Mutating an antibody Fv against a DUF1488 family protein

The target is a bacterial DUF1488 family protein, or possibly one domain of it, and its residues carry no prefix: MNPQPKTGPVDVIRDGALKATIWENEGENGVYFSTVLARTYEDTDGRLRDTHSFTGSDLLRVAELARRAYEHVSEYRAALNHQHKADPDESLRDEYQHAM

The starting Fv has heavy (H:) and light (L:) chains, each numbered sequentially as shown: VH: EVQLVQSGAEVKKPGASVKVSCKASGYNSTGISIYWVRQAPGQGLEWIGEIFMKDGYTNFNEKFKSRATLTVDTSTSTAYLELSSLRSEDTAVYYCARRFLDHYWGQGTLVTVSS VL: DIQMTQSPSSLSASVGDRVTITCKASQNVDEILAWFQQKPGKAPKGLIRSASTLASGVPSRFSGSGSGTDFTLTISSLQPEDFATYYCQQFENEVWTFGQGTKVEIK

Co-folded model of the target and the binder:
């Protein structure tokens, strides 16, 4: 089990009931992002739930939603690298700090 | 470091429209969503809607959907809120924001609607 | 829409006090809840994201907890600069909603 605490979702982007939840995670080698794609529905008790099951027209919309999520993650990584918060390569982070 | 800089205060008459700008600067800001919130004098925060800057996808609070338009100019990394058919109850400070990491907020734009 | 209800609507406390503000959602929002601090005449400032994660530069006396429908913001030792109005906000649903705010006044 990963010993790093989960820091929670940093973004939720939607196309109606379809959503992409972007999570910031602490790994052994620094921050990484994961994305959960889902369709939100209302169960018989009125509770909102997610499913990972998609039908025909959902697939093209899910694809576009995934593209949007990719762009968001790219921005997140760029922002973290500028702030020295993301470090998938400790050698690179050390080098950057010394250059300054 | 992302910074959101909004256009200046506006005074409008009932029935007019107002267009507030929100310029995002810093890293590549076109792959993010900008959302809009307003705050009437002495009141709480009210969400208006959001826009994905890269392709213009929008989502609205139902209350505003018939009068609010959200647009982007990707060449200038600028988002816009246009609110039409203004009424006195639209007098508020209008904020743009993004929720990435630290939830960066613009400085706010006061829109005053009076005859 | 998901309604967000804060308690209390206002409070007064002394420097050093432990302050607790609650936020209740009318439906499950998982951990997709943020807390904001707003000082008079200023834009809101992000305080807590994802229910419990402190924003950069926020003092460790602030903490958030909860999941689902019940959330808490705690200030462990109130400071004079913590005079502000605090808002919770869910962004899980298509329509994002804020709590009505909690005004914290320092005695």
């Amino acid at each position: 089990m990963n010993p790093q605490p989960k820091t929670g979702p940093v973004d939720v982007i939607r196309d109606g009931a379809l959503k992409a939840t972007i999570w910031e995670n602490e790994g052994e080698n620094g921050v990484y992002f994961s994305t959960v794609l889902a369709r939100t529905y209302e169960d018989t008790d009125g509770r909102l739930r997610d499913t990972h099951s998609f039908t025909g027209s959902d697939l093209l919309r899910v694809a576009e939603l995934a593209r949007r999520a990719y762009e968001h993650v790219s921005e997140y990584r760029a922002a973290l690298n500028h702030q020295h918060k993301a470090d998938p390569d400790e050698s690179l982070r050390d080098e950057y700090q010394h250059a300054m | 470091e992302v910074q959101l800089v909004q256009s200046g205060a506006e005074v409008k008459k009932p029935g007019a429209s107002v267009k507030v700008s929100c310029k995002a600067s810093g890293y590549n800001s076109t792959g993010i969503s900008i959302y809009w919130v307003r705050q009437a004098p002495g009141q709480g925060l009210e969400w208006i809607g959001e826009i994905f800057m890269k392709d213009g996808y929008t989502n609205f609070n139902e209350k505003f959907k018939s009068r609010a338009t959200l647009t982007v100019d990707t060449s200038t990394s600028t988002a816009y809120l246009e609110l039409s058919s203004l009424r006195s109850e639209d007098t508020a400070v209008y904020y743009c924001a993004r929720r990435f990491l630290d939830h960066y907020w613009g400085q706010g734009t006061l829109v005053t609607v009076s005859s | 829409d998901i309604q967000m209800t804060q308690s209390p609507s206002s409070l007064s406390a002394s420097v050093g006090d432990r302050v607790t503000i609650t936020c209740k959602a009318s439906q499950n929002v998982d951990e997709i809840l943020a807390w904001f601090q707003q000082k008079p005449g200023k834009a809101p400032k992000g305080l807590i994201r994802s229910a419990s994660t402190l924003a950069s530069g926020v003092p460790s006396r602030f903490s958030g907890s909860g999941s689902g429908t019940d959330f808490t913001l705690t200030i462990s030792s109130l400071q004079p600069e913590d005079f502000a109005t605090y808002y919770c906000q869910q962004f899980e649903n298509e329509v994002w909603t804020f709590g009505q705010g909690t005004k914290v006044e320092i005695k």

Every structure and outcome described here comes from a model's prediction, and none from an experiment.

1. We begin with H:S33A in CDR-H1 and L:S50D in CDR-L2, and predicted affinity falls. In the starting template, H:Ser33 grazes His72, while L:Ser50 lies against Gly8 and Pro9 and hydrogen-bonds to the Pro9 backbone. The mutant cannot be placed reliably. Aspartate may be a poor partner for backbone carbonyls, but either mutation could be responsible.

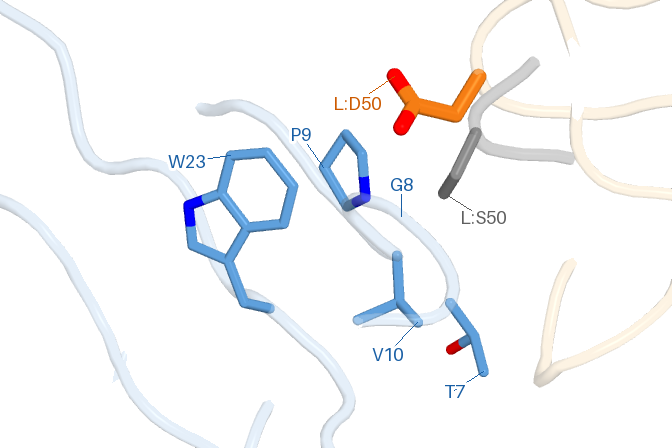
L:S50D near target Gly8 and Pro9, with the old side chain in gray, the new one in orange and target residues in blue. Each close-up shows one of several predicted models, with close polar atoms joined by dashes; some don't hold up in repeat predictions, and the text doesn't count them.

2. The mutation L:Q27N, in CDR-L1, is expected to enhance affinity. Glutamine simply rests on Leu48. Asparagine, one carbon shorter, hydrogen-bonds to the backbone of Gly46 and Leu48 and lies against Arg47 and Leu48, so the shorter reach probably suits this strand. Nearby, L:Asp30 gains a salt bridge with Lys19, although H:Ile32 loses touch with Glu75. This design becomes the template.

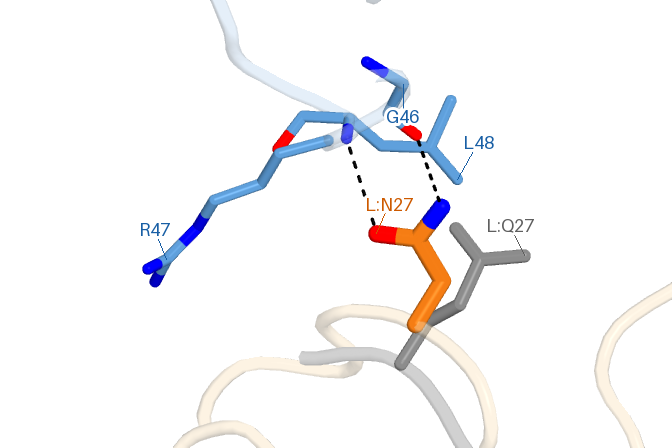
L:Q27N beside target Gly46, Arg47 and Leu48.

3. With L:E31G, also in CDR-L1, predicted affinity stays about the same. The glutamate only brushes Pro9 and Trp23, and glycine still brushes Pro9. Such a marginal side chain seems dispensable, even though L:Asn27 slips off Arg47 and L:Ser50 lies less closely against Pro9. We keep the template.

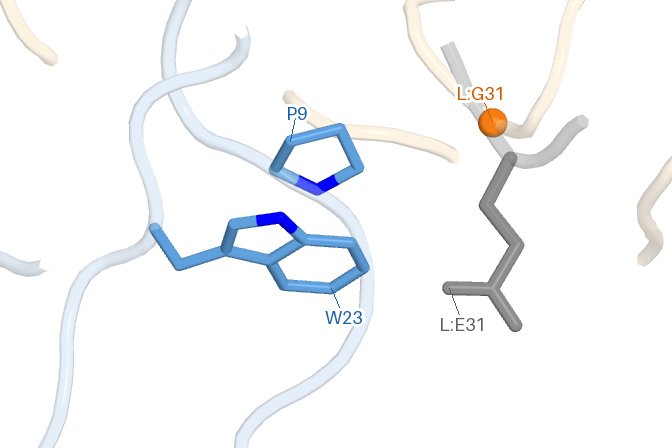
L:E31G near target Pro9 and Trp23.

4. Combining H:R99V in CDR-H3 with L:S50T is computed to be strongly unfavorable. H:Arg99 lies against Asp11 and forms a salt bridge with it, which valine cannot do. Threonine keeps the hydroxyl of L:Ser50 but adds a methyl group beside Gly8 and Pro9. The lost charge pair is a plausible cause, though we have no trustworthy structure and cannot separate the mutations.

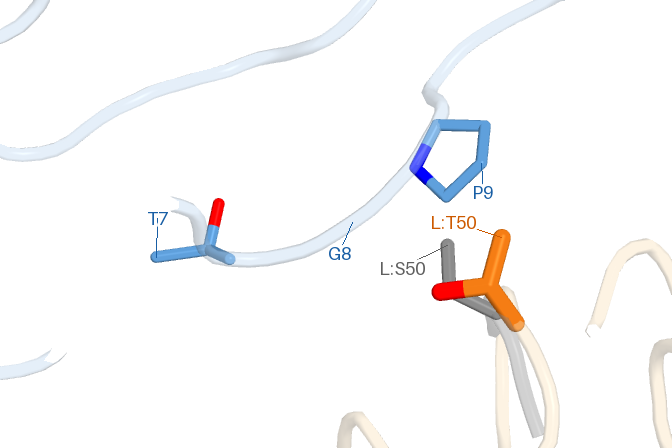
L:S50T beside target Thr7, Gly8 and Pro9.

5. Next comes H:L101N in CDR-H3, which is expected to reduce affinity. The template's leucine sits against Val10, and the asparagine's position remains uncertain. The two side chains are similar in size, so the likely problem is a polar amide facing a hydrophobic surface.

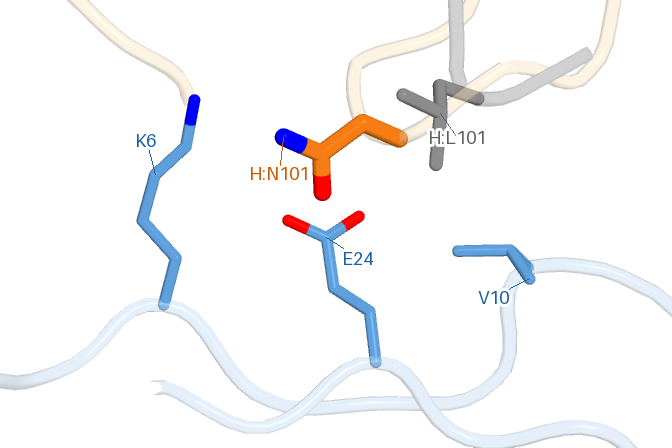
H:L101N near target Lys6, Val10 and Glu24.

6. One position earlier we make H:F100R, and predicted affinity falls sharply. The phenyl ring rests on Tyr76 and Ala79 in the target's helix. The model finds no convincing arrangement with arginine, presumably because a flexible, charged chain cannot replace a flat, nonpolar ring. As a lone mutation, this is direct evidence that H:Phe100 matters.

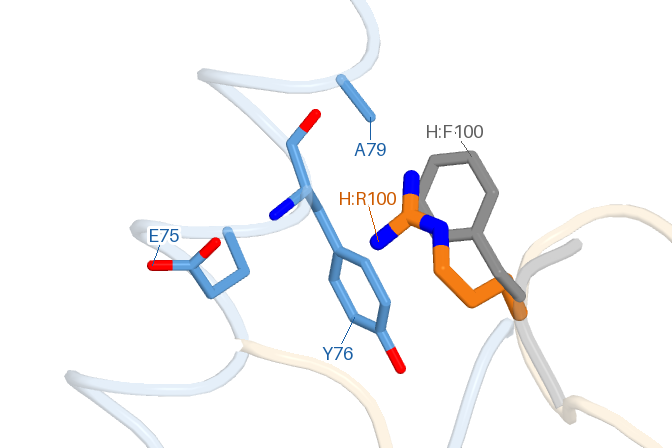
H:F100R near target Glu75, Tyr76 and Ala79, with the variant laid onto the earlier design's pose.

7. The design with H:F52S in CDR-H2 and H:F100W is expected to be a much weaker binder. Both phenylalanines meet the helix, H:Phe52 at Glu71 and His72, and H:Phe100 at Tyr76 and Ala79. Serine gives up a broad surface, while tryptophan may be too large. With the mutant's placement unresolved, either explanation remains possible.

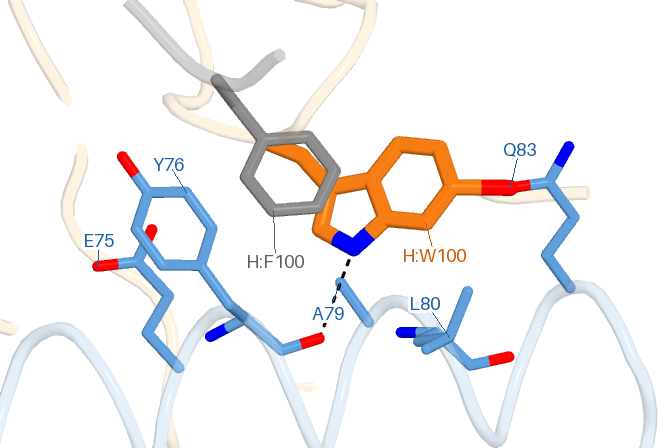
H:F100W near target Tyr76, Ala79 and Leu80.

8. For H:S29L in CDR-H1, predicted affinity drops. The serine hydrogen-bonds to Glu75 in the template. Leucine has no hydroxyl and would bring hydrophobic bulk toward a carboxylate. That mismatch is an inference, since no dependable structure emerges for the mutant.

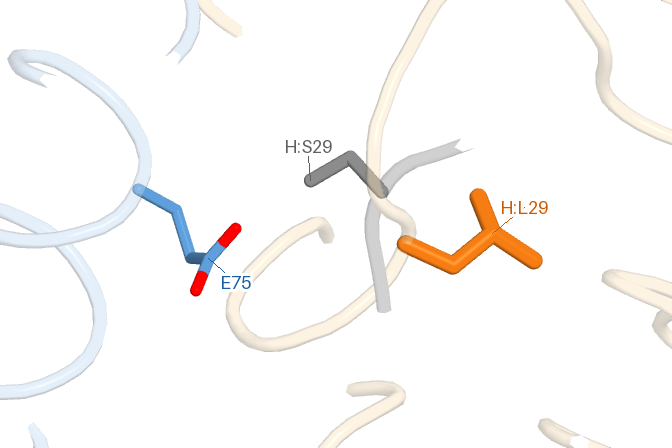
H:S29L near target Glu75, with the variant laid onto the earlier design's pose.

9. Together, H:Y27R in CDR-H1 and L:S50V are computed to be unfavorable. H:Tyr27 hydrogen-bonds to the backbone of Ala78 and Ala79 and leans on Ala79 and His82. Arginine touches and hydrogen-bonds to His82 but lets go of the alanines. Valine still meets Pro9, without serine's backbone hydrogen bond or its Gly8 contact. Both mutations give up backbone interactions, and either could account for the result.

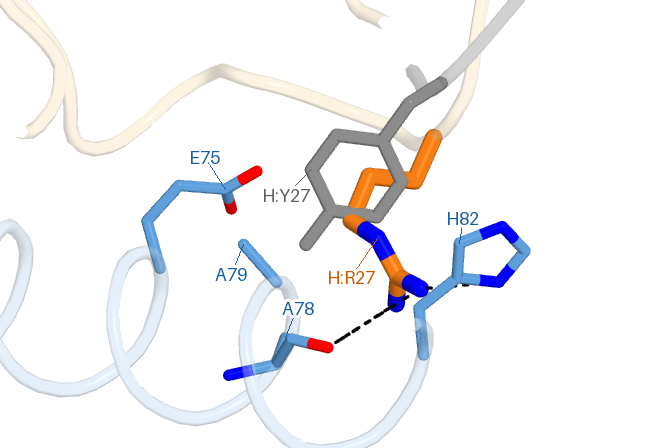
H:Y27R near target Ala78, Ala79 and His82, with the old binder laid onto the new pose.

10. We turn to L:N93S in CDR-L3, and predicted affinity rises. The local contacts hardly explain it: asparagine skims Arg14 and Leu48, and serine skims only Arg14. Elsewhere, H:Tyr57 trades its hydrogen bond to the Arg14 backbone for one to Asp15, and H:Asn59 takes over at Arg14. L:Asn27 loses part of its hold on Arg47 and Leu48. Perhaps the smaller residue lets neighboring loops settle differently. This is our new template.

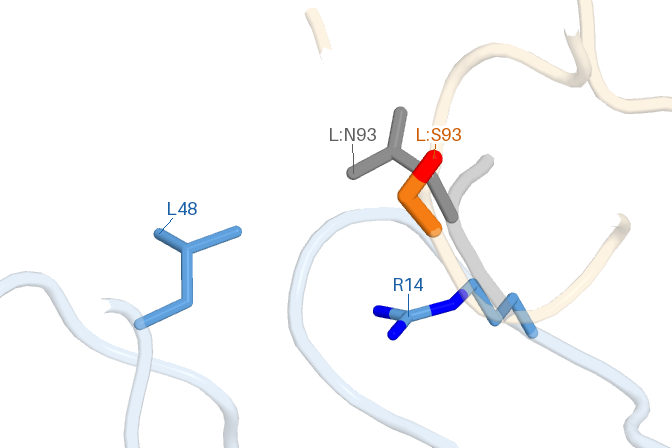
L:N93S near target Arg14 and Leu48.

11. Pairing H:F52M with H:Y104K in CDR-H3 is expected to reduce affinity. Phenylalanine spans Arg68, Glu71 and His72, whereas methionine reaches only His72. Position 104 has no lasting target contact with either side chain. The Fv also moves, and H:Asn28 loses its hydrogen bond to Glu75. Reduced coverage of the helix is the visible suspect, but lysine could act indirectly.

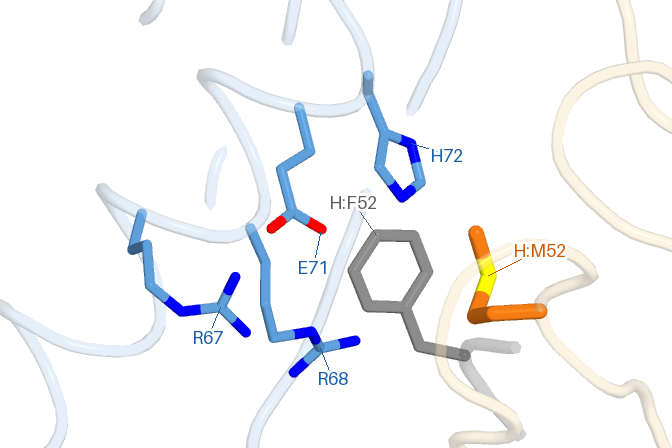
H:F52M beside target Arg68, Glu71 and His72.

12. With L:D30N in CDR-L1 and L:F91Y in CDR-L3, the design is expected to be a stronger binder. Neither residue makes much contact. L:Asp30 has no regular partner in this template, and asparagine just reaches Lys19 and Asp50. Phenylalanine grazes Asp11 and Val12, and tyrosine only Val12. However, L:Asn27 regains its Leu48 backbone bond and, with L:Asn28, meets Arg47, while H:Tyr57 releases Asp15. Removing a negative charge near Asp50 may help, though neither mutation is isolated. Both enter the template.

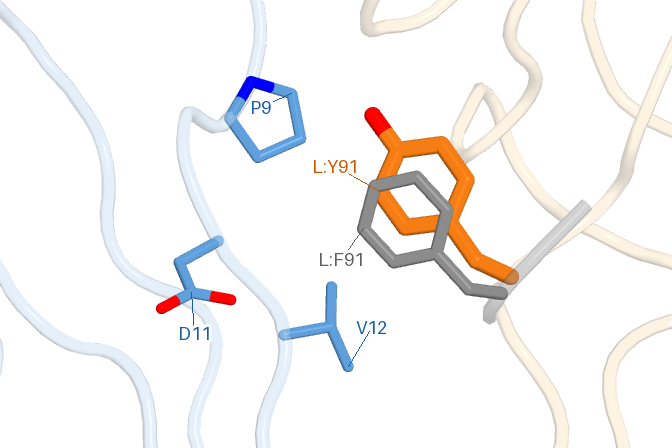
L:F91Y near target Pro9, Asp11 and Val12.

13. Predicted affinity for the combination of H:S33W and H:F52A falls. Tryptophan presses against His72, which serine only approached, but alanine abandons the phenylalanine's contacts with Glu71 and His72. H:Lys54 also loses a salt bridge to Glu75, while H:Asp55 gains one to Arg68. A ring at position 33 apparently does not make up for removing the ring at 52, and may bring a cost of its own.

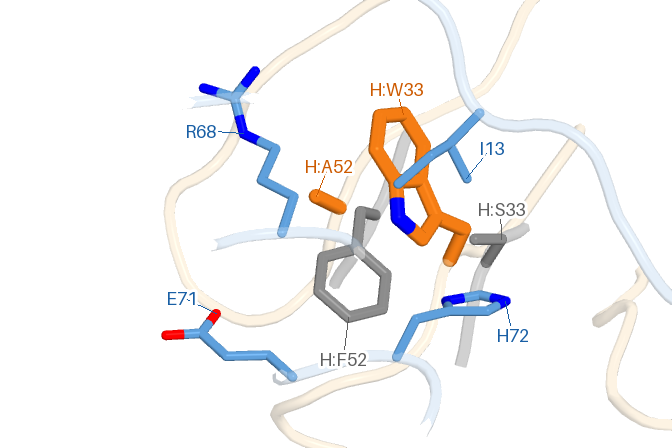
H:S33W and H:F52A near target Arg68, Glu71 and His72.

14. Making L:E31G together with its neighbor L:I32A is computed to be favorable. Isoleucine touches Pro9 and Val12, and alanine keeps only Pro9, while glycine lies lightly beside Gly8 and Pro9. The Fv repositions, and L:Ser50 gains hydrogen bonds to the Gly8 backbone, although H:Tyr27 and H:Lys54 lose polar contacts on the helix. Less bulk may let the target's loop come closer. L:E31G alone was neutral on an earlier template, which points to the alanine or to the combination. We carry both forward.

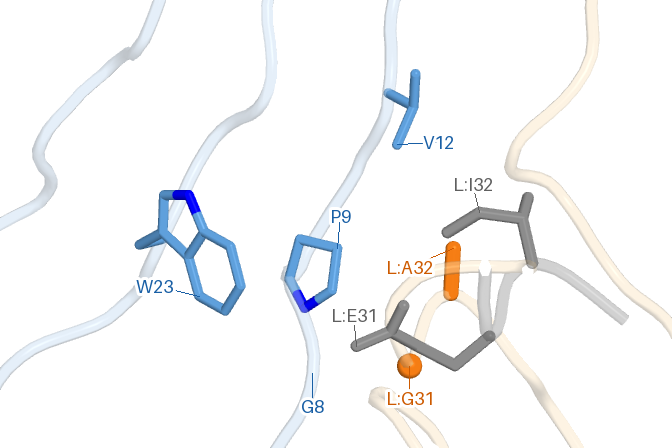
L:E31G and L:I32A near target Gly8, Pro9, Val12 and Trp23.

15. The mutations H:L101Y and L:Y91F leave predicted affinity essentially unchanged. H:Leu101 now lies against Phe33 and Leu80; tyrosine keeps Leu80, leaves Phe33 and hydrogen-bonds to Glu24. L:Tyr91 now hydrogen-bonds to the Pro9 backbone and rests on Val10 and Asp11; phenylalanine loses that bond but adds contact with Val12. Gains and losses may cancel, and the template stays.

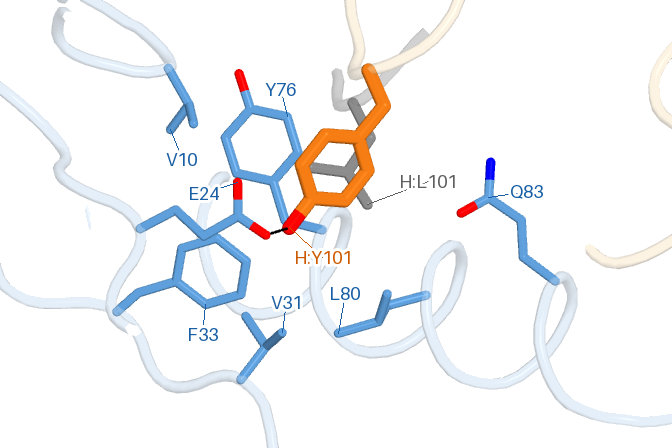
H:L101Y near target Glu24, Phe33 and Leu80.

16. Here L:R49E, in the framework, joins L:Y91G, and the pair is expected to reduce affinity. Arginine forms a salt bridge with Glu24, whereas glutamate shares that residue's charge and finds no stable partner. Glycine gives up tyrosine's contacts with Pro9, Val10 and Asp11, and merely skirts Val12. The charge reversal is a likely contributor, but glycine could also loosen CDR-L3.

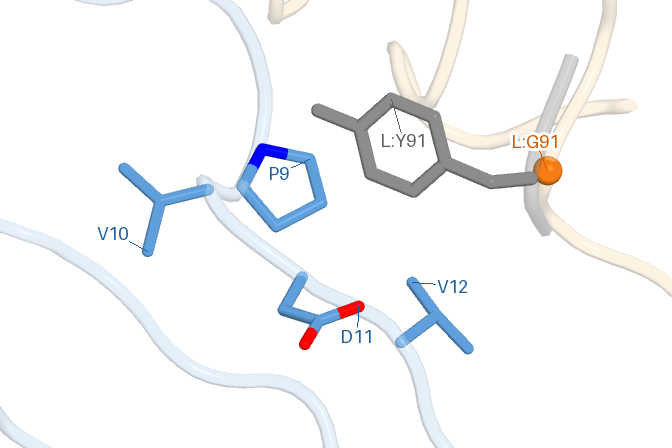
L:Y91G near target Pro9, Val10, Asp11 and Val12.

17. With L:Y91A and L:E94H, both in CDR-L3, predicted affinity holds about level. Alanine sheds the same tyrosine contacts that glycine did. Histidine rests on Gly16, without glutamate's contact with Arg14 or its bond to the Gly16 backbone. New interactions may compensate, including H:Asp55 with Arg68 and H:Asn59 with the Arg14 backbone. The ring at 91 thus seems nonessential, which shifts suspicion in design 16 toward L:R49E. We retain the template.

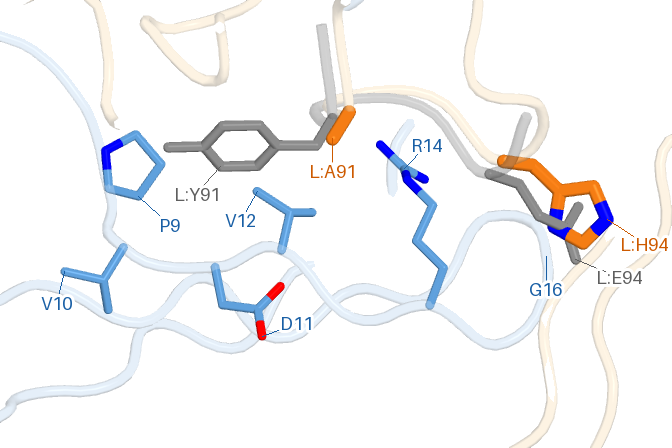
L:Y91A and L:E94H near target Asp11, Val12, Arg14 and Gly16.

18. Introducing H:D55S in CDR-H2 along with H:R99N gives a design expected to be a weaker binder. H:Asp55 forms a salt bridge with Arg67 but sits near the like-charged Glu64; serine scarcely reaches either. At position 99, asparagine offers Asp11 a hydrogen bond in place of arginine's salt bridge. Neutral polar groups appear to be poor substitutes for these charge pairs, though we cannot tell which loss matters more.

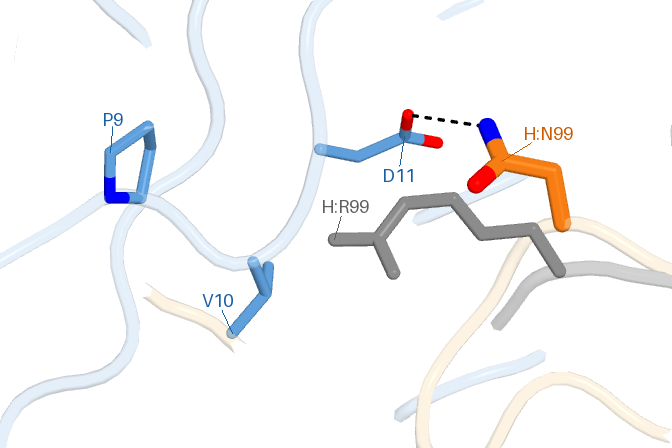
H:R99N near target Pro9, Val10 and Asp11.

The best overall is design 14, which carries L:Q27N, L:D30N, L:E31G, L:I32A, L:F91Y and L:N93S with an unchanged heavy chain. Its interface is modelled with confidence, and its predicted affinity is far above that of the starting Fv.

Its sequence is: VH: EVQLVQSGAEVKKPGASVKVSCKASGYNSTGISIYWVRQAPGQGLEWIGEIFMKDGYTNFNEKFKSRATLTVDTSTSTAYLELSSLRSEDTAVYYCARRFLDHYWGQGTLVTVSS VL: DIQMTQSPSSLSASVGDRVTITCKASNNVNGALAWFQQKPGKAPKGLIRSASTLASGVPSRFSGSGSGTDFTLTISSLQPEDFATYYCQQYESEVWTFGQGTKVEIK

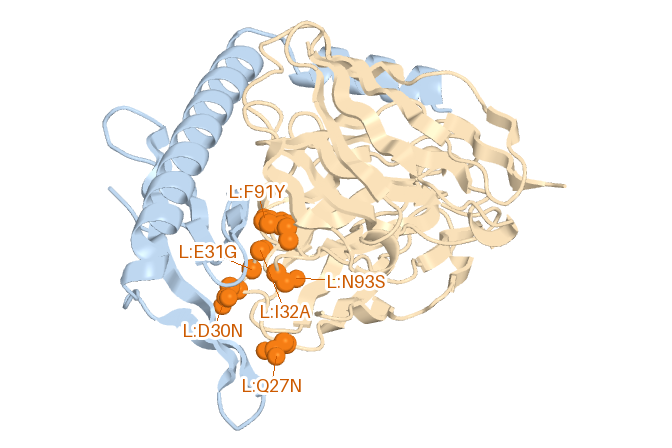
The whole final complex, with the target in pale blue, the binder in pale orange and side chains that differ from the start as orange spheres.

So what does this target want? Along its helix, the predictions favor phenylalanine at H:100, against Tyr76 and Ala79, and a large, mostly nonpolar residue at H:101, near Leu80. They also favor small, polar H:Ser29 near Glu75. H:Phe52 across Arg68, Glu71 and His72, and H:Tyr27 by Ala78, look worth keeping, although both were changed only in pairs.

With the same caution, the predictions favor complementary charges: H:Arg99 for Asp11, L:Arg49 for Glu24 and H:Asp55 for Arg67. H:Lys54 with Glu71, and L:Glu92 with Arg14 and Lys19, also form salt bridges but remain untested.

On the light chain, the predictions favor short side chains: asparagine at L:27 for the backbone of Gly46 and Leu48, serine at L:93, and glycine and alanine together at L:31 and L:32, with L:Ser50 bonding to the backbone of Gly8 and Pro9. Position L:91 appears more tolerant. The changes to avoid are a charge at H:100, a small polar group at H:101, hydrophobic bulk at H:29 and, less certainly, replacing L:Ser50, removing the H:52 ring or breaking the salt bridges.